Designing a nanobody against a HicB-like antitoxin

An isoleucine stands out on one beta strand of this target, a HicB-like antitoxin domain protein, as a branched, greasy side chain just ahead of a threonine and a tyrosine. The binder was a nanobody (VHH), and numbering here runs sequentially along each chain rather than by an antibody scheme. Every structure and every effect on binding was computed, and none was measured.

Target sequence: MYTYKIHLHKEAEGGYTVSVPALPGCITYGEDVDEAISMAKEAIELYIEELQARGESVPDDRNTLEYSLNLEMA

Starting nanobody: EVQLLESGGGEVQPGGSLRLSCAASGFTVSSSHMSWYRQAPGKQREWVSIILSSGGTYYAESVKGRFTISRDNAKNTLYLQMSSLRAEDTAVYYCARSLSKPIVGLVEDLFYWGQGTLVTVKP

Modelled complex:
């Protein structure tokens, strides 16, 4: 079982672009959050399958934390 | 039909800069997800950068802050501005149009590819 953090970026024209920090170049898009998450699952599965076909190790991000740091600037 | 032609490669010293171009025909660059990839001798092709049809840009960690992807819609052309070049950037650089949703940088049969342009960074 694999767990990956995903980043959703709301586009000015609508919809969400999804990137997967642990999987460089694993990018997709959905018109809403639910579609974006579904597309991310498919993108991740394809990426992992290709890594395995190449005989490469599959990265995971279990040792990476995400933190939102608040700054007070002028 | 769909054609992608890379140019702008060449020999450069470490720390130098190059601008790669990818002239596209048979489709509209601004309505497509366009990428740059590179392949060093003896290595597998790796993703470098993407510009989405929306204009969003993303970069591999190894080039972030040094490379900039852009496009000129009037010329139907994709660009990669490379600066602070290093020896490990030596590779054949390819532009690509994604055919898939999701967009996955490792699955080569889901892209249209150019013929490539060589970038050599001399030690």
């Amino acid at each position: 079982m694999y767990t990956y953090k995903i980043h959703l970026h709301k586009e000015a024209e609508g919809g969400y672009t999804v990137s997967v920090p642990a999987l460089p170049g694993c990018i997709t898009y959905g018109e809403d959050v639910d579609e974006a998450i579904s597309m991310a699952k498919e993108a991740i599965e394809l990426y992992i399958e290709e890594l395995q076909a190449r005989g490469e190790s599959v990265p995971d991000d279990r040792n990476t934390l995400e933190y939102s740091l608040n700054l007070e600037m002028a | 039909e769909v054609q992608l032609l890379e140019s702008g490669g060449g020999e450069v010293q470490p720390g130098g800069s190059l601008r790669l171009s990818c002239a596209a025909s048979g489709f509209t660059v601004s309505s497509s997800h366009m990428s740059w990839y590179r392949q060093a001798p003896g290595k597998q092709r790796e993703w470098v950068s993407i510009i989405l049809s929306s204009g969003g840009t993303y970069y591999a960690e190894s080039v972030k802050g040094r490379f900039t992807i852009s496009r000129d819609n009037a010329k139907n052309t994709l660009y990669l501005q490379m600066s602070s070049l290093r020896a490990e950037d030596t590779a054949v650089y390819y532009c690509a149009r994604s055919l898939s949703k999701p967009i996955v940088g490792l699955v080569e049969d889901l892209f249209y590819w150019g013929q490539g342009t060589l970038v050599t960074v001399k030690p």

Each design was made from the best one so far, called the reference, and compared with it. All replacements were in the binder.

The first design carried K101I in CDR3. The starting nanobody had no reliable placement on the target, so Lys101 had no assignable partners. With this replacement, the predicted association was disfavored relative to the reference. The variant could not be placed reliably either, so contacts offered no explanation.

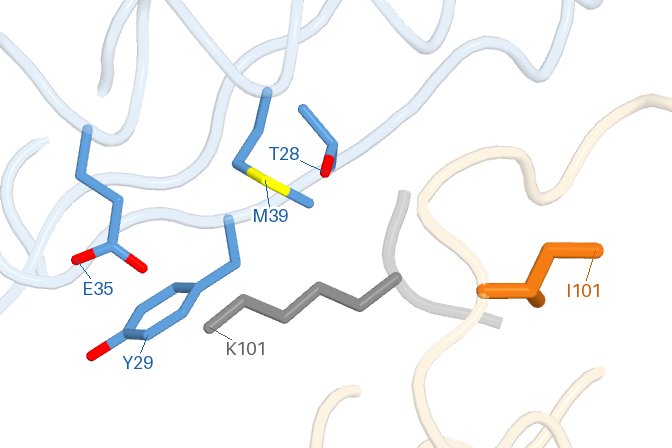
K101I near target Thr28, Tyr29, Glu35 and Met39, with the old side chain gray, the new one orange and target residues blue. These views use one predicted model apiece and draw its polar contacts as dashes; the description keeps to bonds found in a majority of the models.

H33W/P102R changed His33 in CDR1 and Pro102 in CDR3, neither of which had defined contacts. What the pair did to predicted binding was strengthen it, and this became the reference. Trp33 lay against target Ile27, Thr28 and Tyr29, while Arg102 touched target Thr28 and Ala43 and formed a salt bridge with Glu42. A broad ring on the strand and a long side chain reaching the helix plausibly anchored the binder, though their contributions were not separated.

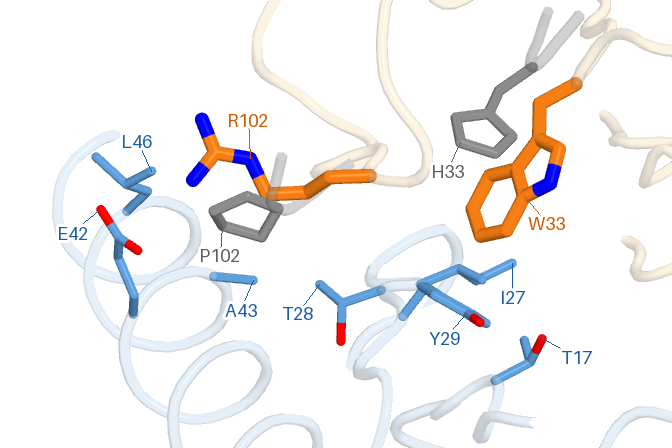
H33W/P102R with target Ile27, Thr28, Tyr29, Glu42 and Ala43.

Y58G/I103L altered two neighbors of target Ile27. Tyr58 in CDR2 leaned on it, and Ile103 in CDR3 shared a backbone hydrogen bond with it while touching both it and target Gly25. Introduced together, the replacements impaired modelled binding. No dependable pose remained, and either the lost ring or the altered branching could have been responsible.

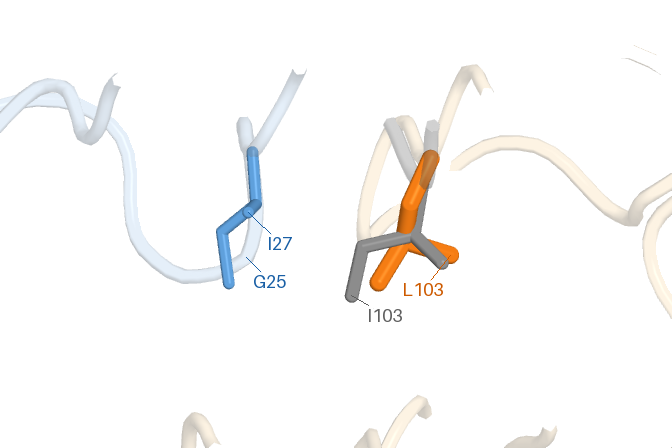
I103L beside target Gly25 and Ile27.

S54A removed a CDR2 hydroxyl from a residue that only grazed target Glu11. It left the predicted hold about as it was, and Ser54 stayed. Alanine grazed the same glutamate, suggesting that the hydroxyl contributed little at this stage.

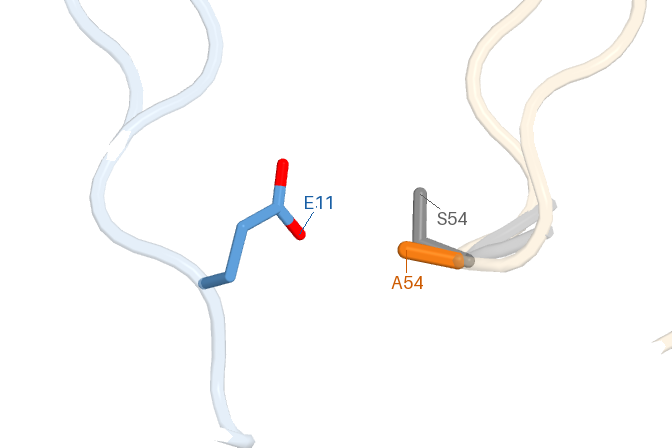
S54A beside target Glu11.

W33Q/Y58T replaced the tryptophan covering target Ile27, Thr28 and Tyr29 and the tyrosine resting on Ile27. For this binder, the computed association was strongly disfavored relative to the reference. It had no trustworthy placement, probably because smaller polar side chains could not cover the strand as the two rings had.

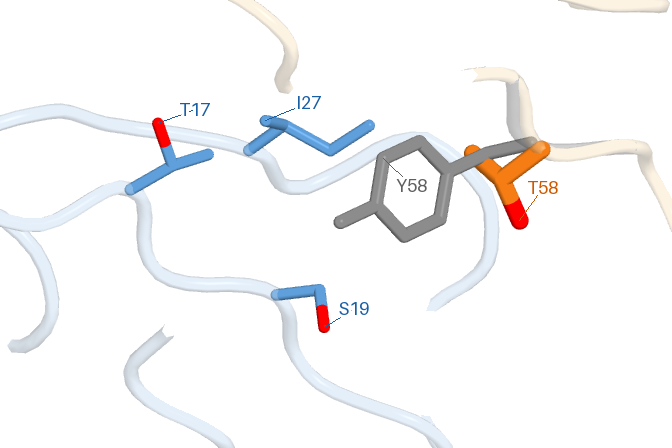
Y58T laid onto the earlier design's pose, with target Thr17, Ser19 and Ile27.

Y58L changed only the tyrosine on target Ile27. What it did to predicted binding was leave it essentially as it stood, so Tyr58 was retained. Leucine still met target Ile27, which binder Ile50 now joined, while framework Gln44 lost its hydrogen bond to target Arg54. Another sizable hydrophobic side chain apparently could stand in for the ring.

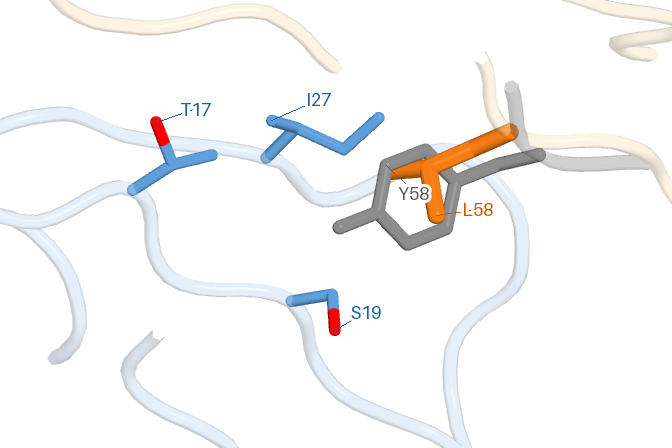
Y58L with target Thr17, Ser19 and Ile27.

I103T replaced the isoleucine that touched target Gly25 and Ile27 and paired with the Ile27 backbone. In this binder it improved predicted binding and was carried forward. Thr103 kept the backbone bond and the packing with Ile27, but no longer pressed on Gly25. Threonine retains the beta branching that suits an extended backbone, and its smaller, more polar side chain may have sat better beside the target's main chain.

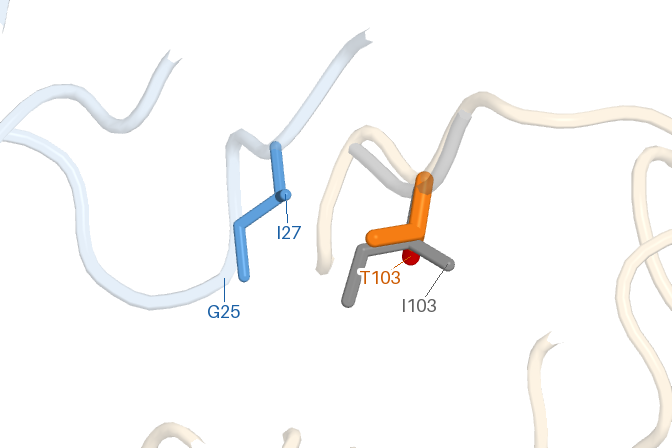
I103T beside target Gly25 and Ile27.

I50Q/T103I changed Ile50 in CDR2, which brushed target Ile27, and Thr103, which packed and bonded with that same residue. The pair left the modelled hold much looser than the reference's. Gln50 still brushed Ile27, Ile103 kept only the backbone bond, and binder Tyr58 lost contact with target Ser19. Undoing the threonine probably cost something, but the glutamine may have too.

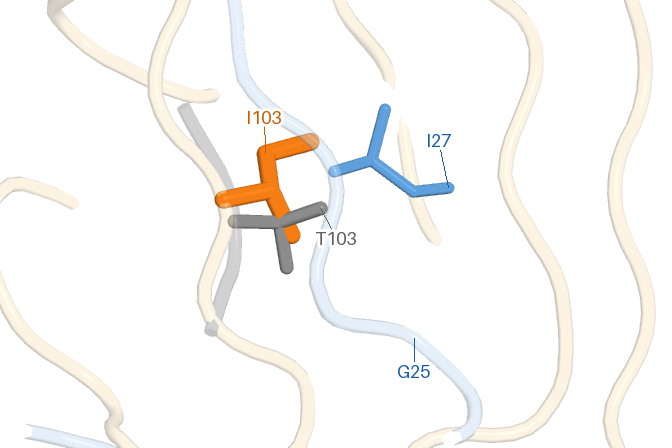
T103I beside target Gly25 and Ile27.

G56T/L106I involved Gly56 in CDR2, which had no consistent partner, and Leu106 in CDR3, which lay on target helix residues Tyr47, Glu50, Leu51 and Arg54. The predicted association was favored over the reference, and both replacements were kept. Thr56 lightly touched target His9 and Glu11. Ile106 stopped packing against Arg54 but kept the other contacts and a hydrogen bond from its backbone to that arginine. A better fit on the helix was one possible reason, and the added reach of CDR2 another.

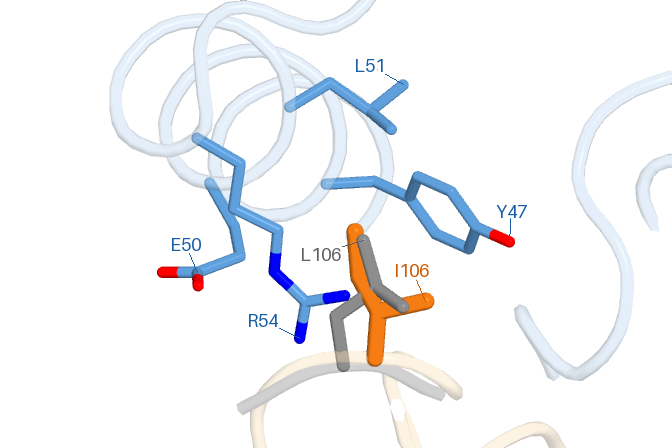
L106I with target Tyr47, Glu50, Leu51 and Arg54.

T103N/I106V changed the threonine paired with target Ile27 and the isoleucine on target Tyr47, Glu50 and Leu51. Their effect on computed binding was to weaken it. Asn103 kept the pairing and bonded to the target Gly25 backbone, but binder Gly105 lost its own backbone bond to Gly25, and Val106 fell short of Leu51. The new hydrogen bond apparently did not make up for those losses.

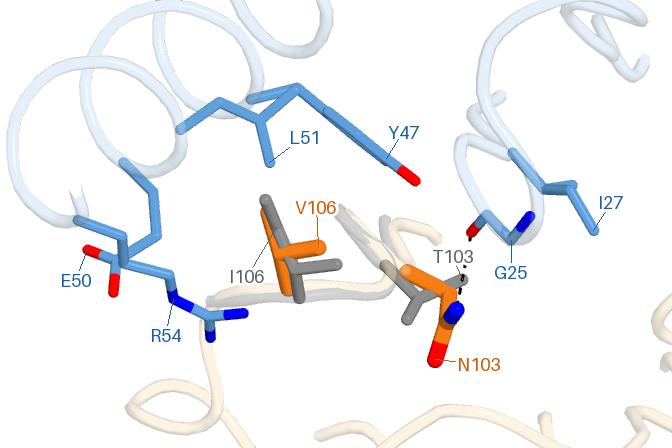
T103N/I106V with target Gly25, Ile27, Tyr47, Glu50, Leu51 and Arg54.

W33M exchanged just the ring spanning target Ile27, Thr28 and Tyr29. When introduced, it severely impaired predicted binding. Methionine only skimmed Ile27, and new salt bridges from binder Lys101 to target Glu31 and Glu35 did not compensate. This suggested that the strand needed a broad, flat partner and that hydrophobicity alone was not enough.

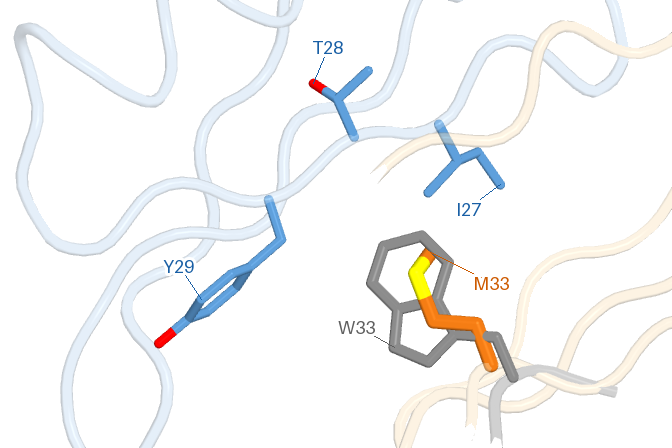
W33M with target Ile27, Thr28 and Tyr29.

W33V/L52D/V104A changed that same tryptophan, CDR2 Leu52 on target Thr17, and CDR3 Val104 on target Ala43, Leu46 and Tyr47. It left the expected hold far looser, and the binder could no longer be placed with confidence. Nonpolar surface had been removed in three places, although losing the tryptophan might have sufficed.

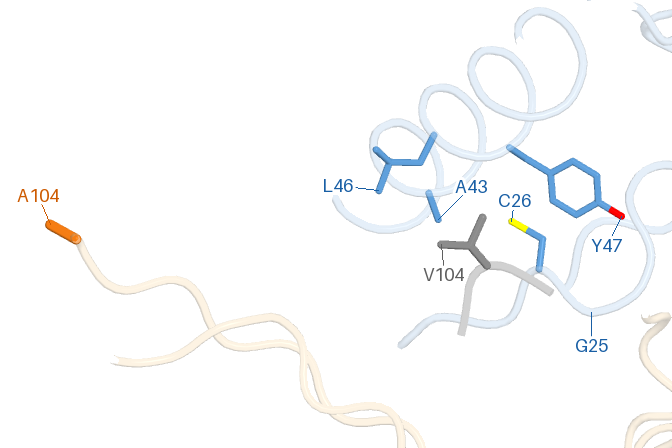
V104A laid onto the earlier design's pose, with target Ala43, Leu46 and Tyr47.

V29F/S98A/D109G altered one CDR1 and two CDR3 residues, none in regular contact with the target. For this binder, the predicted association was favored over the reference, and all three were carried forward. The new residues made no lasting contact either, but Thr103 gained a hydrogen bond to the target Ile27 backbone. An indirect effect on loop shape seemed plausible, with no way to credit any one replacement.

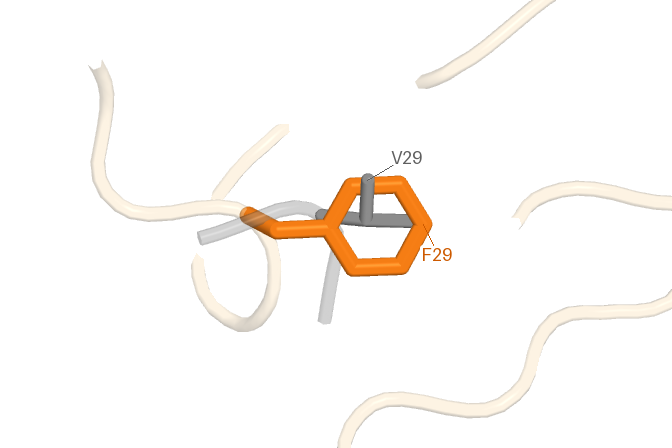
V29F, with no target residue close enough to be drawn.

Y58L/V104F replaced Tyr58, by then resting on target Thr17, Ser19 and Ile27, and Val104, on target Ala43, Leu46 and Tyr47. What this did to modelled binding was weaken it greatly. Leu58 reached only Ile27, and Phe104 lost Tyr47. Binder Leu52 and Arg102 came away from target Ile27 and Ala43, respectively, and Thr103 lost its newly gained bond. Since Y58L had been tolerated earlier, the likelier cause was a phenylalanine too bulky for its place against the helix.

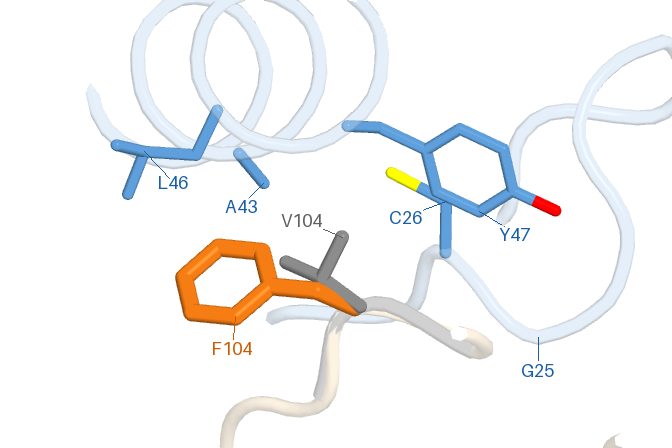
V104F with target Gly25, Cys26, Ala43, Leu46 and Tyr47.

A98P/R102H/T103I changed Ala98, which had no regular partner, Arg102 on target Thr28 and Ala43, and Thr103, bonded to the target backbone at Gly25 and Ile27. Together they sharply impaired predicted binding. Pro98 stayed out of contact, His102 met target Met39 instead, and Ile103 lost the hydrogen bonds, merely brushing target Ile27 and Ala43. Binder Leu52 also left Ile27. CDR3 seemed to have slipped from the strand, and any of the three could have contributed.

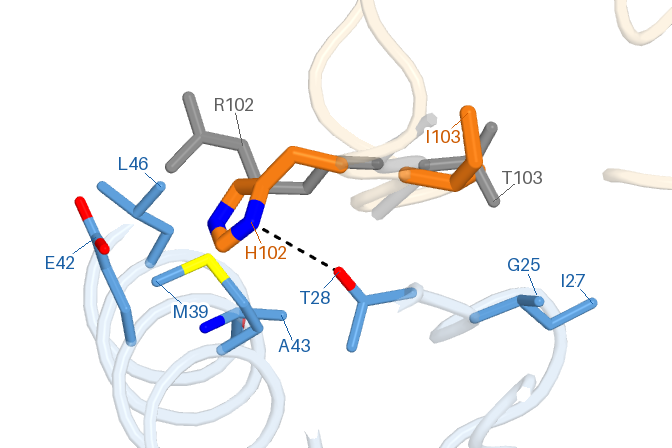
R102H/T103I with target Gly25, Ile27, Thr28, Met39 and Ala43.

T56S trimmed a methyl group from a threonine that now hydrogen bonded to target Glu11. It left the computed hold about as it was, and Thr56 stayed. Serine made only glancing contact with target His9 and Glu11, so that hydrogen bond was probably worth little.

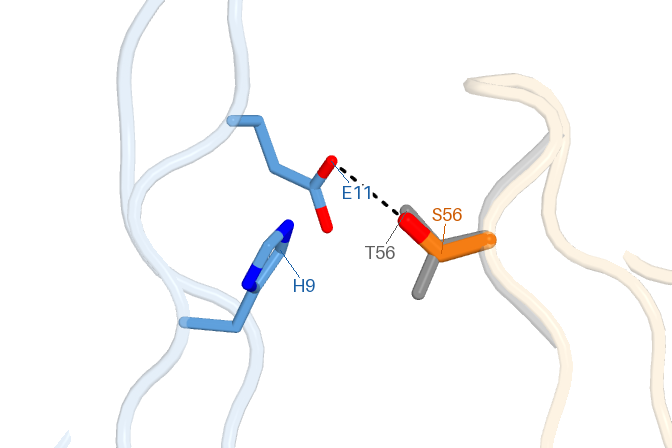
T56S beside target His9 and Glu11.

I106L restored leucine where isoleucine lay on target Tyr47, Glu50 and Leu51. The predicted association was disfavored relative to the reference. Leucine kept those contacts and added packing on target Arg54, yet Thr103 lost a hydrogen bond to the target Ile27 backbone. Side chain shape at 106 may therefore have influenced how the rest of the loop sat, outweighing the extra local contact.

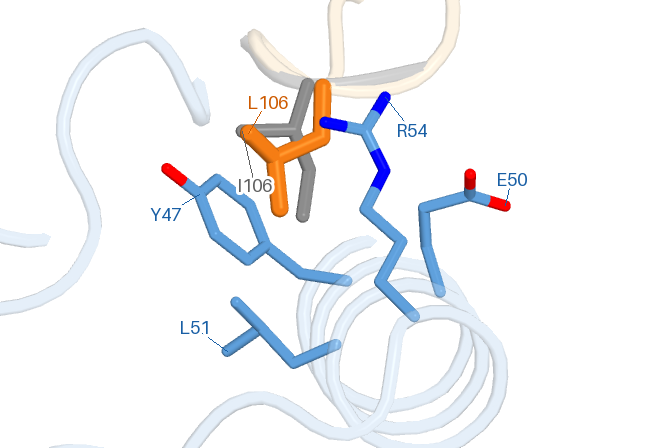
I106L with target Tyr47, Glu50, Leu51 and Arg54.

S54D/T103I/I106L changed Ser54, by then hydrogen bonded to target Glu11, along with Thr103 on the target's Gly25 and Ile27 backbone and Ile106 on its helix. It left the predicted hold far looser. Asp54 put a negative charge beside Glu11, Ile103 lost the hydrogen bonds, and Leu106 lost its backbone bond to target Arg54. Binder Leu52, Thr56 and Arg102 also lost their interactions with target Ile27, Glu11 and Thr28, respectively. Charge repulsion and a poorly seated CDR3 may both have played a part.

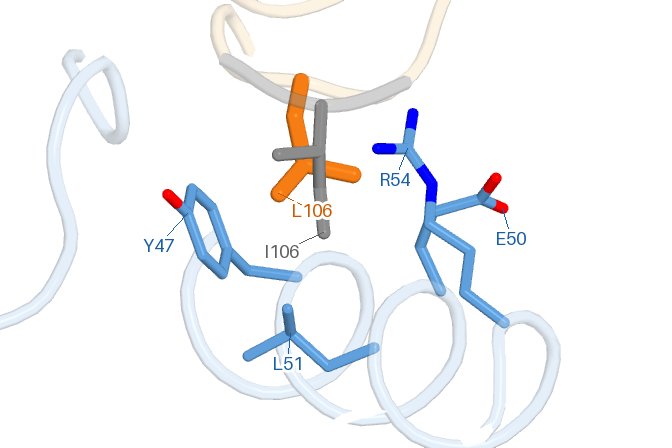
I106L among target Tyr47, Glu50, Leu51 and Arg54.

The best design overall was the one that added V29F/S98A/D109G, making it V29F/H33W/G56T/S98A/P102R/I103T/L106I/D109G relative to the start. Its predicted binding was far better than the starting nanobody's, and its interface was modelled with confidence.

Its sequence: EVQLLESGGGEVQPGGSLRLSCAASGFTFSSSWMSWYRQAPGKQREWVSIILSSGTTYYAESVKGRFTISRDNAKNTLYLQMSSLRAEDTAVYYCARALSKRTVGIVEGLFYWGQGTLVTVKP

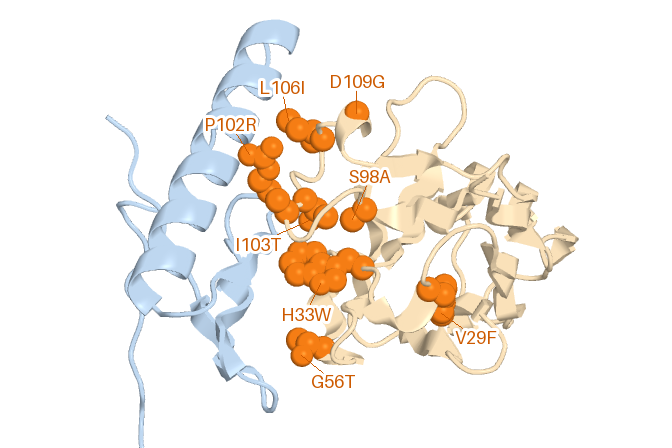
The whole final complex, with the target pale blue, the binder pale orange and side chains that differ from the start as orange spheres.

The predictions favored a binder that covered the target strand from Ile27 to Tyr29 and paired with its backbone. Trp33 supplied the broad aromatic face, with Leu52 and Tyr58 adding hydrophobic cover around target Ile27 and framework Trp47 resting on target Pro24 and Gly25. Binder Lys101, Thr103 and Gly105 bonded backbone to backbone with target Tyr29, Ile27 and Gly25. At 103, small, branched, hydroxyl-bearing threonine did best. Arg102 spanned strand and helix, although its early salt bridge did not persist.

Against the target helix, the favored designs had aliphatic side chains: compact Val104, isoleucine in preference to leucine at 106, and Val107 on target Leu46 and Glu50. Near target Glu11, small neutral residues at binder positions 54 and 56 were enough. The predictions argued most directly against giving up Trp33 or returning to Ile103 or Leu106. On the less certain evidence of combined replacements, they also argued against a bulky ring at 104 and a negative charge facing target Glu11.